The target is the N-terminal domain of a TrmB-type transcription regulator from Archaea; TrmB-family proteins control genes by binding DNA. The binder is an antibody Fv, made of one heavy and one light variable domain. Every structure and every verdict below comes out of a computer model; nothing here has been tested at the bench.

Target sequence: MLEAKSIICAHDHSIDFVMQCLLGIREMESDLYFALLEKPGTPNELSDRIEKSRSLIQRALQNLVAFGLAYRKPVRRARGRAYEYAAVSKDDAKKIMRKALKKWTDNIEKAIEEW

Starting binder, heavy then light: VH: QVQLQESGPGLVAPSQSLSITCTVSGFSMEDYFINWVRQPPGKGLEWLGMILWEEEPDYNSALKSRLSISKDNSKSQVFLKMNSLHTDDTARYYCARDGETQLEYWGQGTTVTVSS VL: DIVLTQSPASLSASVGETVTITCRASGNIDDDLAWYQQKQGKSPQLLVYYADILGDGVPSRFSGSGSGTQYSLKINSLQPDDFGSYYCQHDDDYITFGGGTKLEIK

Folding the sequences together gives this model.
Amino acid sequence: MLEAKSIICAHDHSIDFVMQCLLGIREMESDLYFALLEKPGTPNELSDRIEKSRSLIQRALQNLVAFGLAYRKPVRRARGRAYEYAAVSKDDAKKIMRKALKKWTDNIEKAIEEW
Amino acid sequence: QVQLQESGPGLVAPSQSLSITCTVSGFSMEDYFINWVRQPPGKGLEWLGMILWEEEPDYNSALKSRLSISKDNSKSQVFLKMNSLHTDDTARYYCARDGETQLEYWGQGTTVTVSS
Amino acid sequence: DIVLTQSPASLSASVGETVTITCRASGNIDDDLAWYQQKQGKSPQLLVYYADILGDGVPSRFSGSGSGTQYSLKINSLQPDDFGSYYCQHDDDYITFGGGTKLEIK
């Protein structure tokens, strides 16, 4: 079944709403992407910066990496080892969103064709 | 697929040194910490140390004077050396990849017996 | 230096029972606690990380909870495959393991 969320993506021109709608990510995950685009951070640093629990931040970061919106590298901090996350560039994020849009439109065209 | 495999000497005499090799595949050692953990027979897990790309290793403070961790990225290998062995160093030695979810991938371990 | 104290050290239970294993930290660890299962003769396997998040492929009958210095692993409806040893782990400047809990079939 085609997702109704994709149809409503045209109602709001804000990039964070479009990103959430096209990729099926939550508001926290898009907010986290933009926070990372401004400044990379470890889960501890992001937990403090965004004022959310470490476990919630870690889950959101895993989702961003899975969507290709973030990447990570090992770093050393005062408390020992950590992973520092950073957002992929705006240009790379645009490519990801355009690919999702193409998949969505292809699926809709197929459904119409098969009617 | 992520794999780690330990290779060690098996039997070593007291006061000698042991050397264990961890060979990894399915990931780049640049991107993950590699940890060493041991387990004496019938006892719990003891962290020995870790190494990251181009950085100084970290060691368990109680064992630091006897431990050395190094790597060869071109061969995808991490090395553990322990000097001045005691019979209490008899254990199964593991290498494990440390990632965002703690020690998610472990090798099978290799048993080292320190006996005269 | 954080010290982790697990209790009990050993536990006997029957298939179908529910058991709880605890891990107490010597100071606040802010949910930075993992749980591992080790079956006889096998390598440890991750069960829970960040106190309450299940690892991939871990059955939902396992659950972690706790905060601050007190943490627990709960196993509902024990299966034969659940018997073995369980370790909690904290990552500070160094990795620290609890002393372990051996879960035996009654």

Residues are numbered sequentially along each chain. The site on the target combines helix residues (R54, S55, Q58, R59, Q62), strand residues (R72, P74, Y83, Y85) and a loop carrying R76, R79 and R81. It is crowded with arginines, so it is strongly positive. The starting binder meets it with many acids: heavy D58 pairs with target R76, heavy D98 with R81, heavy E100 with R72, and light D32 with R54. Heavy F33 and L52 lie against target P74, and light Y50 covers R54, S55 and Q58.

Trial 1 starts from this design, the first current lead.

## Trial 1: heavy G99

Q: Assuming the replacement heavy G99->S were built, would it beat the current lead at binding the target?

A: Probably not; the two are predicted to be even. G99 sits in CDR-H3 and only grazes target Y83. S99 has no steady contact with the target at all. Losing so faint a touch probably costs little. The lead is unchanged.

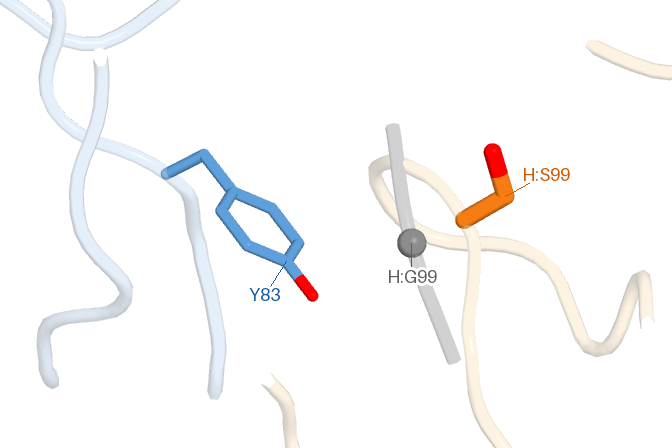
Heavy G99->S near target Y83, with the old side chain gray, the new one orange and the target blue. The close-ups each come from a single predicted structure, whose polar contacts are dashed; the description keeps to bonds found in a majority of the models.

## Trial 2: heavy E100

Q: Imagine a version of the binder that differs from the current lead only by heavy E100->D. How would its affinity for the target compare?

A: Higher affinity, the model predicts. In CDR-H3, E100 hydrogen-bonds to target Q58 and Y85 and forms a salt bridge with R72. D100 keeps both hydrogen bonds, gives up the salt bridge, lies against Y83 and adds a backbone hydrogen bond to R81. Light D32 also loses its salt bridge with R54. The shorter acid perhaps fits this pocket more closely. D100 joins the lead.

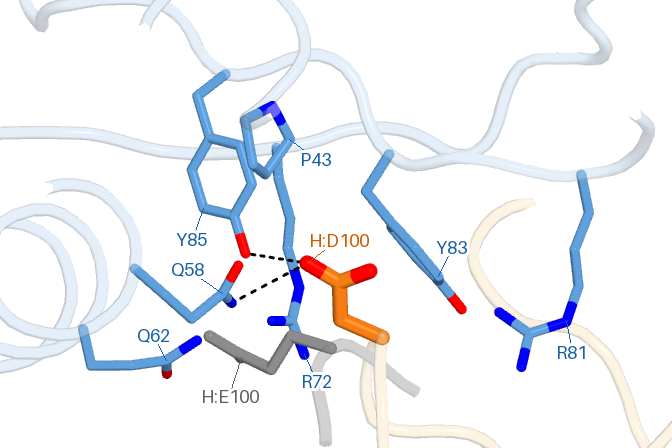
Heavy E100->D among target residues Q58, R72, R81, Y83 and Y85.

## Trial 3: heavy E56 and D58, light D30

Q: Does the variant with heavy E56->F, heavy D58->N and light D30->W still hold onto the target as well as before?

A: No, it is predicted to hold on far less well. In the lead, CDR-H2 residue D58 forms a salt bridge with target R76, which E56 just reaches, while light D30 in CDR-L1 grazes R54. The model finds no trustworthy placement for the variant, so its new contacts cannot be read. All three replacements remove a negative charge near an arginine, which may be the problem, but they cannot be told apart. The lead stands.

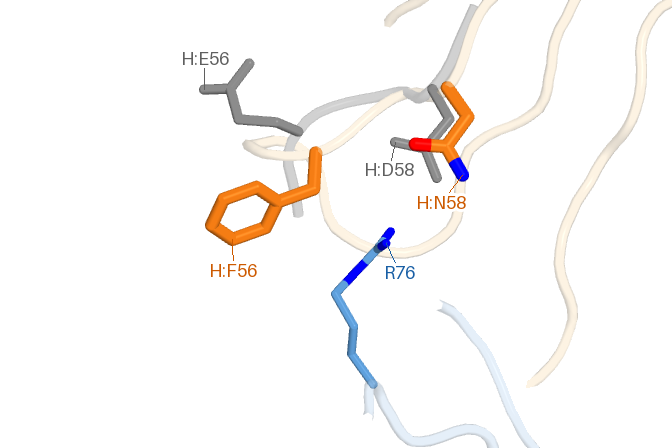
Heavy E56->F and D58->N near target R76, with the variant laid onto the earlier design's pose.

## Trial 4: heavy D98 and D100, light D30

Q: We are deciding which designs to keep: should the variant with heavy D98->F, heavy D100->K and light D30->G bind the target worse than the current lead?

A: Yes, far worse, by prediction. Before the change, D98 pairs with target R81 and rests on Y83, D100 hydrogen-bonds to Q58 and Y85, and light D30 grazes R54. Afterwards no dependable pose emerges. Three acids are gone and a lysine now faces an arginine-rich surface, so charge repulsion is a plausible cause, though no single replacement can be blamed. The lead stands.

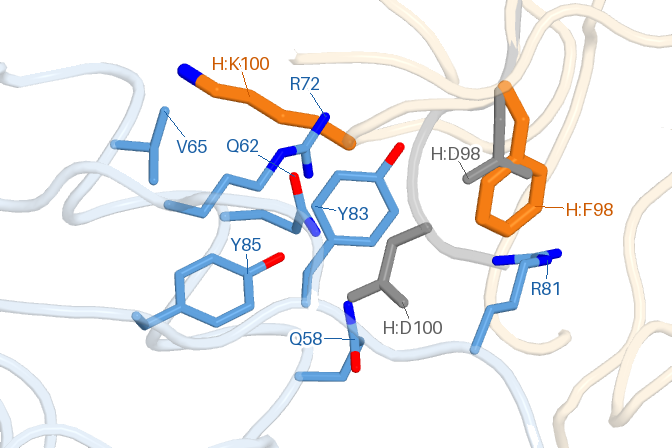
Heavy D98->F and D100->K near target Q58, R72, R81, Y83 and Y85, with the variant laid onto the earlier design's pose.

## Trial 5: heavy W53, P57 and G99

Q: Is complex formation with the target favoured or disfavoured by heavy W53->P, heavy P57->A and heavy G99->N together?

A: Neither; formation is predicted to be unaffected. W53 and P57, both in CDR-H2, have no steady contact in the lead. P53 now touches target P74, while A57 still touches nothing. N99 gains a backbone hydrogen bond to R72, which G99 only grazed, and heavy F33 reaches A82. The contacts do not explain why these additions bring no benefit. The lead is unchanged.

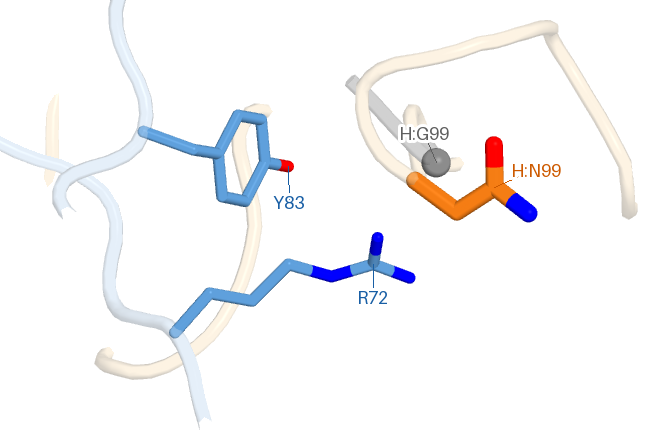
Heavy G99->N near target R72 and Y83.

## Trial 6: heavy D31, light I53 and I95

Q: Do heavy D31->S, light I53->Y and light I95->G together confer improved recognition of the target?

A: No, recognition is predicted to worsen greatly. Heavy D31, in CDR-H1, lightly touches target P74 and Y83. Light I53, in CDR-L2, lies on R59, and light I95, in CDR-L3, brushes R81. The variant has no reliable pose to compare. I95->G strips away a greasy side chain, which may hurt, but the three replacements are not separated. The lead stands.

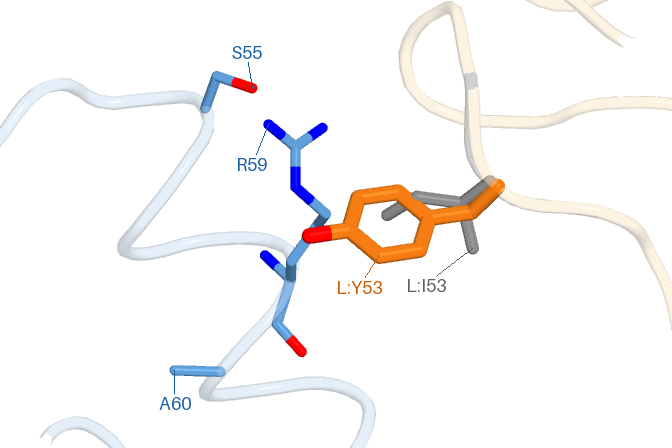
Light I53->Y near target S55, R59 and A60, with the variant laid onto the earlier design's pose.

## Trial 7: heavy E55, D98 and D100

Q: Assuming a variant with heavy E55->Q, heavy D98->A and heavy D100->N were built, would it beat the current lead at binding the target?

A: Probably not; it is predicted to fall far short. The lead's E55 pairs with target R76 and its D98 with R81, while D100 hydrogen-bonds to Q58 and Y85. The model cannot place the variant with confidence. The shared feature is the loss of three negative charges opposite a positive surface, a likely but unisolated cause. The lead stands.

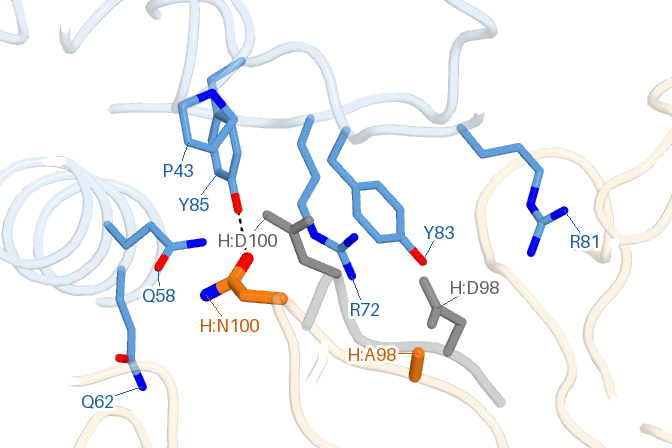
Heavy D98->A and D100->N near target Q58, R72, R81, Y83 and Y85.

## Trial 8: heavy G99, light I53

Q: Imagine a version that differs from the current lead only by heavy G99->Q and light I53->W. How would its affinity for the target compare?

A: Lower affinity, the model predicts. Q99 grazes target R72 just as G99 does. W53 stays on R59 and extends to Q62, and light D32 regains a salt bridge with R54. On paper the contacts grow, so they do not account for the loss. The lead stands.

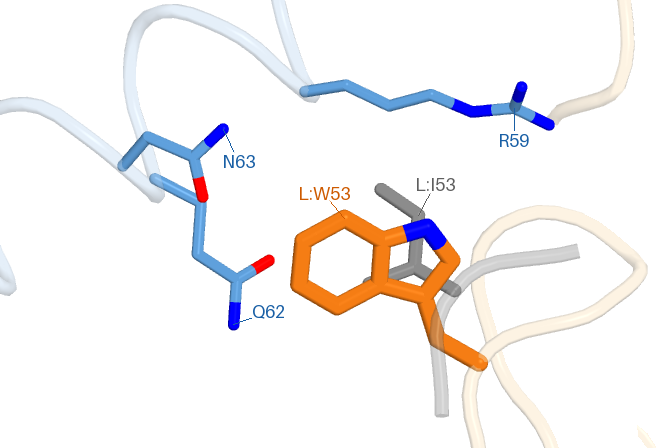
Light I53->W near target R59, Q62 and N63.

## Trial 9: light D30 and D93

Q: Does the variant with light D30->S and light D93->G still hold onto the target as well as before?

A: Yes, just as well, according to the prediction. S30 grazes target R54 as D30 does. In CDR-L3, D93 only skims R79, and G93 skims R79, G80 and R81. Nearby, light D32 pairs with R54, light Y50 hydrogen-bonds to Q58, and light D92 makes a backbone hydrogen bond to R79. Since neither acid has a firm partner in the lead, their charge is probably dispensable. The lead is unchanged.

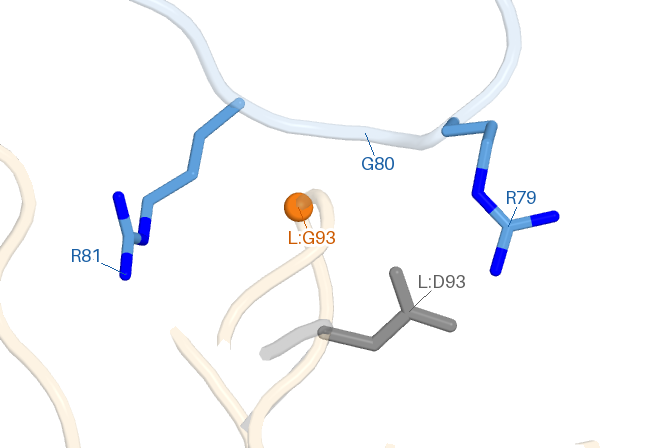
Light D93->G near target R79, G80 and R81.

## Trial 10: heavy E56 and G99, light D93

Q: Should the variant with heavy E56->D, heavy G99->A and light D93->P bind the target worse than the current lead?

A: No, it should bind better, by prediction. E56 merely grazes target R76, whereas D56 forms a salt bridge with it. A99 lightly touches R72 and Y83, P93 makes a backbone hydrogen bond to R81, and heavy W53 now lies against R76. The new charge pairing may help, but the three replacements share the credit. All three join the lead.

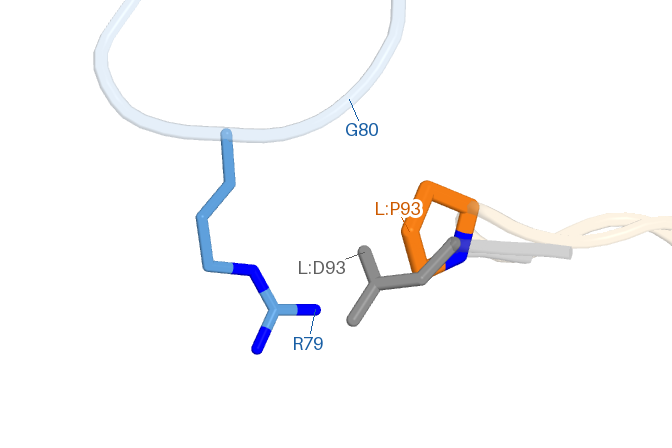
Light D93->P near target R79 and G80, with the old binder laid onto the new pose.

## Trial 11: heavy E104

Q: Is complex formation with the target favoured or disfavoured by heavy E104->S?

A: Disfavoured, the model predicts. E104, late in CDR-H3, only skims target R72, and S104 has no steady contact. The larger change is at heavy D100, which loses its hydrogen bonds to Q58 and Y85 and pairs with R54 instead. Heavy D58 gains a salt bridge with R76, and light Y49 settles on Q58. Removing the acid may disturb the loop's grip indirectly. The lead stands.

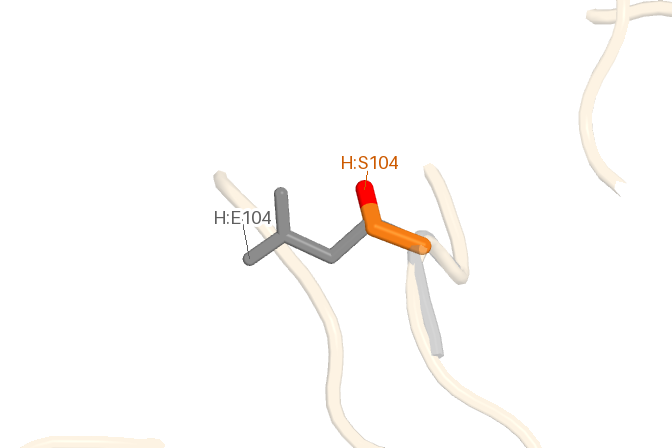
Heavy E104->S, with the old binder laid onto the new pose and no target residue close enough to be drawn.

## Trial 12: heavy Y32, light Y50

Q: Do heavy Y32->E and light Y50->F together confer improved recognition of the target?

A: No, recognition is predicted to worsen greatly. Heavy Y32, in CDR-H1, grazes target P74 and Y83, while light Y50 lies across S55, Q58 and R59. The variant yields no pose worth reading. One replacement trades an aromatic ring for a charge and the other removes only a hydroxyl, so the first may be the more disruptive, but this trial cannot show it. The lead stands.

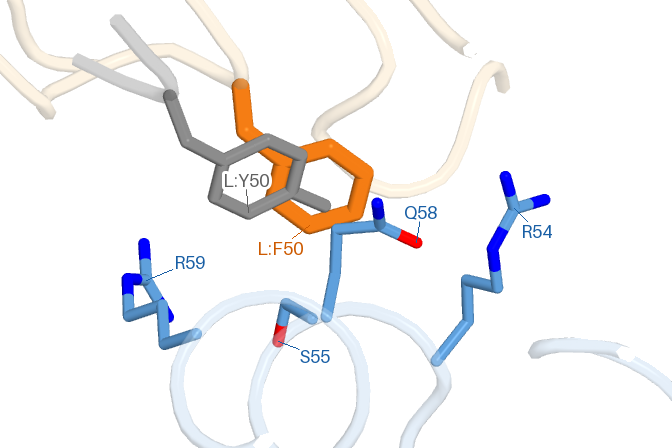
Light Y50->F near target R54, S55, Q58 and R59.

## Trial 13: light G55, P93 and I95

Q: Assuming a variant with light G55->A, light P93->R and light I95->F were built, would it beat the current lead at binding the target?

A: Most likely, yes, by prediction. Position 55 touches nothing before or after. P93 gives up its backbone hydrogen bond to target R81, and R93 only skims R79, G80 and R81. I95 barely reaches R81, while F95 lies firmly against it. Heavy T101 also gains a hydrogen bond to Q62, and light D30 rests on S55. The larger aromatic surface at 95 may contribute, though the credit is shared. All three join the lead.

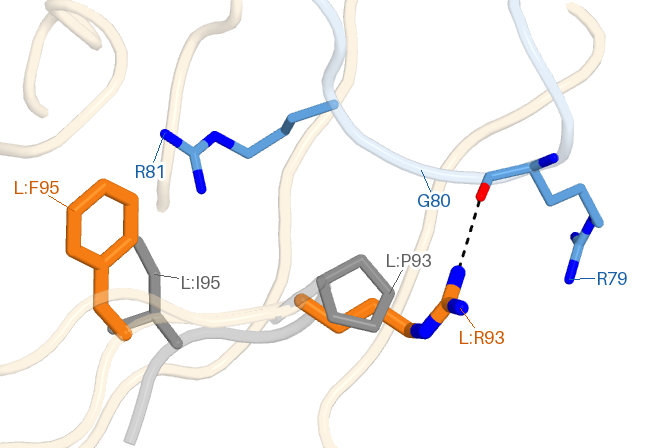
Light P93->R and I95->F near target R79, G80 and R81.

## Trial 14: heavy E104, light I53

Q: Imagine a version that differs from the current lead only by heavy E104->D and light I53->M. How would its affinity for the target compare?

A: Higher affinity, the model predicts. Position 104 has no steady contact either way, but it keeps its negative charge. I53 rests on target Q62, and M53 covers both R59 and Q62. Heavy D98 adds a backbone hydrogen bond to Y83. Methionine's longer side chain plausibly explains the wider reach, but the gain belongs to the pair. Both join the lead.

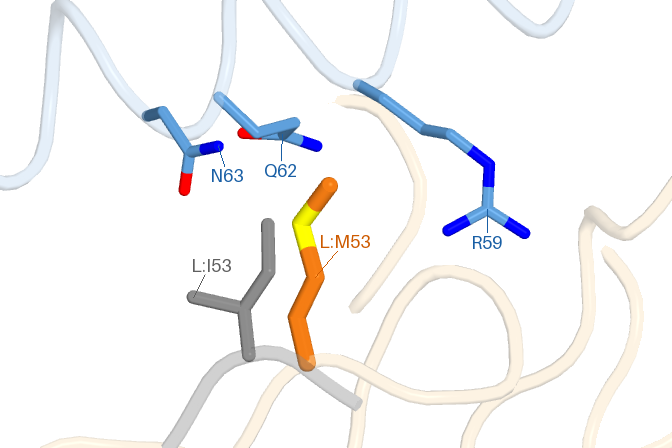
Light I53->M near target R59, Q62 and N63.

## Trial 15: heavy T101, light R93

Q: Does the variant with heavy T101->G and light R93->E still hold onto the target as well as before?

A: No, it is predicted to hold on less well. T101 lies on target Q58 and hydrogen-bonds to Q62; G101, with no side chain to offer, only grazes R81. E93 does gain a salt bridge with R79, yet that does not rescue the design. Heavy D98 loses contact with Y83, and heavy D100 loses its backbone hydrogen bond to R81. The missing T101 side chain may matter most, but the pair is not separated. The lead stands.

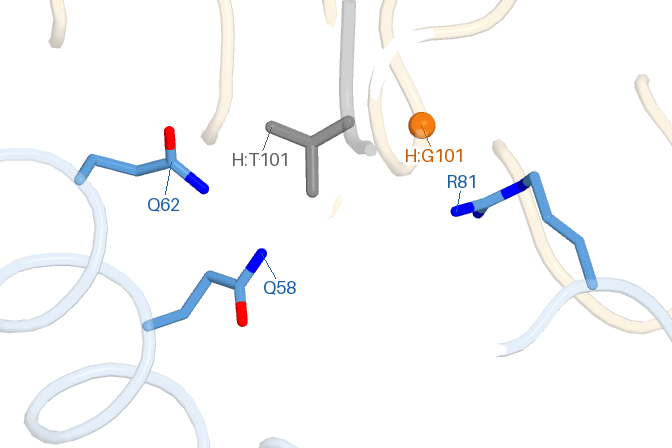
Heavy T101->G near target Q58, Q62 and R81.

## Trial 16: heavy A99

Q: Should the variant with heavy A99->L bind the target worse than the current lead?

A: Yes, worse, by prediction. The backbone hydrogen bond from position 99 to target R72 survives, and L99 also leans on R72. Elsewhere, heavy F33 loses its backbone hydrogen bond to Y83, and T101 loses its contacts with Q58 and Q62. The bulkier side chain probably pushes its neighbours out of place. The lead stands.

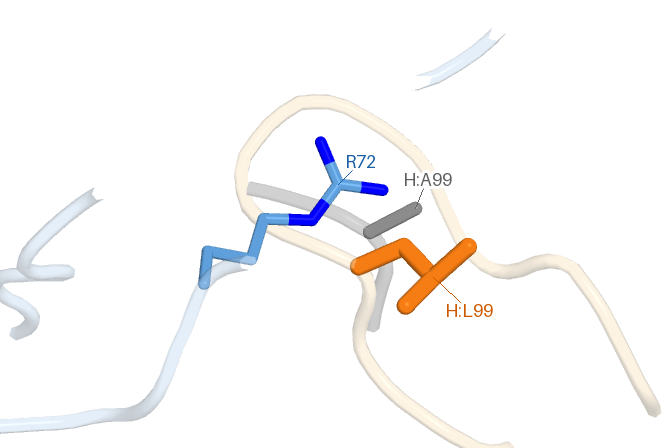
Heavy A99->L near target R72.

## Trial 17: heavy D98, light Y50 and R93

Q: Is complex formation with the target favoured or disfavoured by heavy D98->M, light Y50->P and light R93->M together?

A: Strongly disfavoured, the model predicts. D98 pairs with target R81 and hydrogen-bonds to Y83; M98 keeps only a backbone hydrogen bond to Y83. P50 loses R59 while still touching S55 and Q58, and M93 rests on R79. The whole pose shifts, and heavy E55 loses its salt bridge with R76. Methionine cannot replace the charge at 98, a probable cause among three replacements. The lead stands.

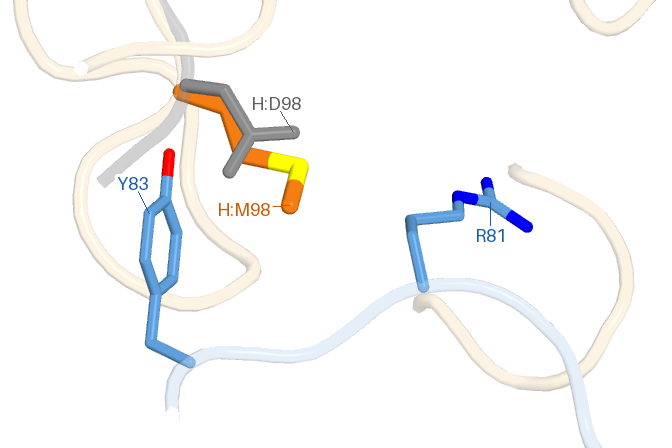
Heavy D98->M near target R81 and Y83, with the old binder laid onto the new pose.

## Trial 18: heavy D100 and Q102

Q: Do heavy D100->E and heavy Q102->Y together confer improved recognition of the target?

A: No, recognition is predicted to worsen. E100 keeps the hydrogen bonds to target Q58 and Y85 but leaves R72. Q102 hydrogen-bonds to Q62, whereas Y102 only grazes it. Heavy F33 and D98 both lose backbone hydrogen bonds to Y83, and T101 leaves Q58. The longer acid and the bulkier ring may crowd the loop, though their shares are unknown. The lead stands.

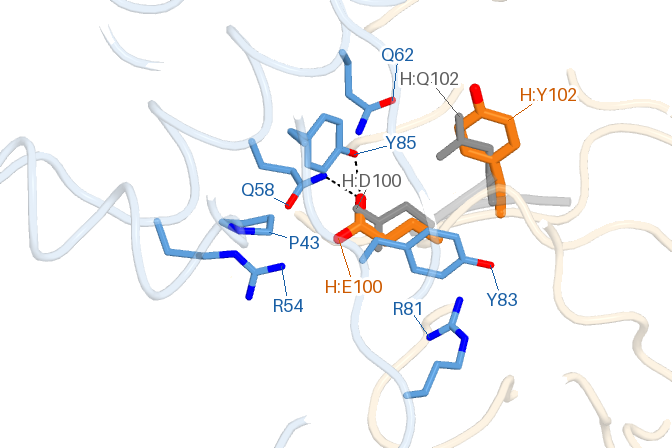
Heavy D100->E and Q102->Y near target Q58, Q62, R81, Y83 and Y85.

## The lead after the last trial

The best design is the one from trial 14, predicted to bind far better than the start, with moderate confidence in its interface. It carries heavy E56->D, G99->A, E100->D and E104->D, and light I53->M, G55->A, D93->R and I95->F.

Final binder, heavy then light: VH: QVQLQESGPGLVAPSQSLSITCTVSGFSMEDYFINWVRQPPGKGLEWLGMILWEEDPDYNSALKSRLSISKDNSKSQVFLKMNSLHTDDTARYYCARDADTQLDYWGQGTTVTVSS VL: DIVLTQSPASLSASVGETVTITCRASGNIDDDLAWYQQKQGKSPQLLVYYADMLADGVPSRFSGSGSGTQYSLKINSLQPDDFGSYYCQHDDRYFTFGGGTKLEIK

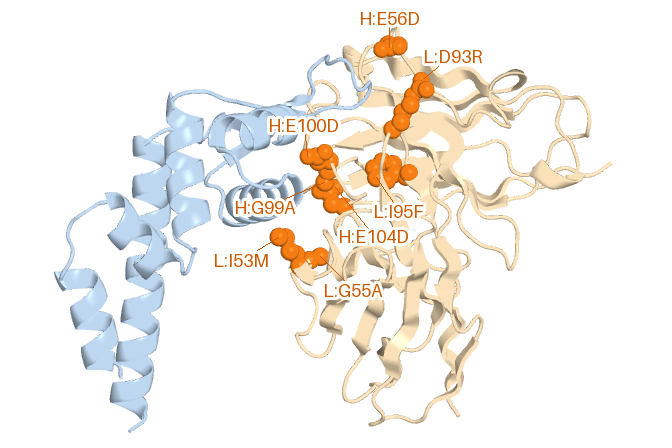
The whole final complex, with the target pale blue, the binder pale orange and the side chains that differ from the start as orange spheres.

## What this target wants from a binder

The predictions favor acids placed opposite particular arginines. Heavy D98 faces target R81, and heavy E55 and D56 face R76; every trial that removes the acid at 98 fares far worse, though always alongside other replacements. At heavy 100, aspartate beats glutamate when tested alone, and lysine and asparagine appear only in variants that fail badly. Heavy 104 also seems to want an acid, despite touching little: serine alone is worse there, and aspartate is part of a gain.

Negative charge is not useful everywhere. Light 93 tolerates glycine and features in gains as proline and then arginine, while glutamate there forms a salt bridge without saving its variant.

Around the acids, the predictions favor well-fitted side chains: a small residue at heavy 99, where leucine alone is worse; threonine and glutamine at heavy 101 and 102, near target Q62; tyrosine at light 50; methionine at light 53; and phenylalanine at light 95, against R81. Apart from heavy 99, these preferences rest on combined replacements and stay tentative. What to avoid is stripping acids from the heavy chain's centre, placing lysine there, or adding bulk to CDR-H3 merely to gain a contact.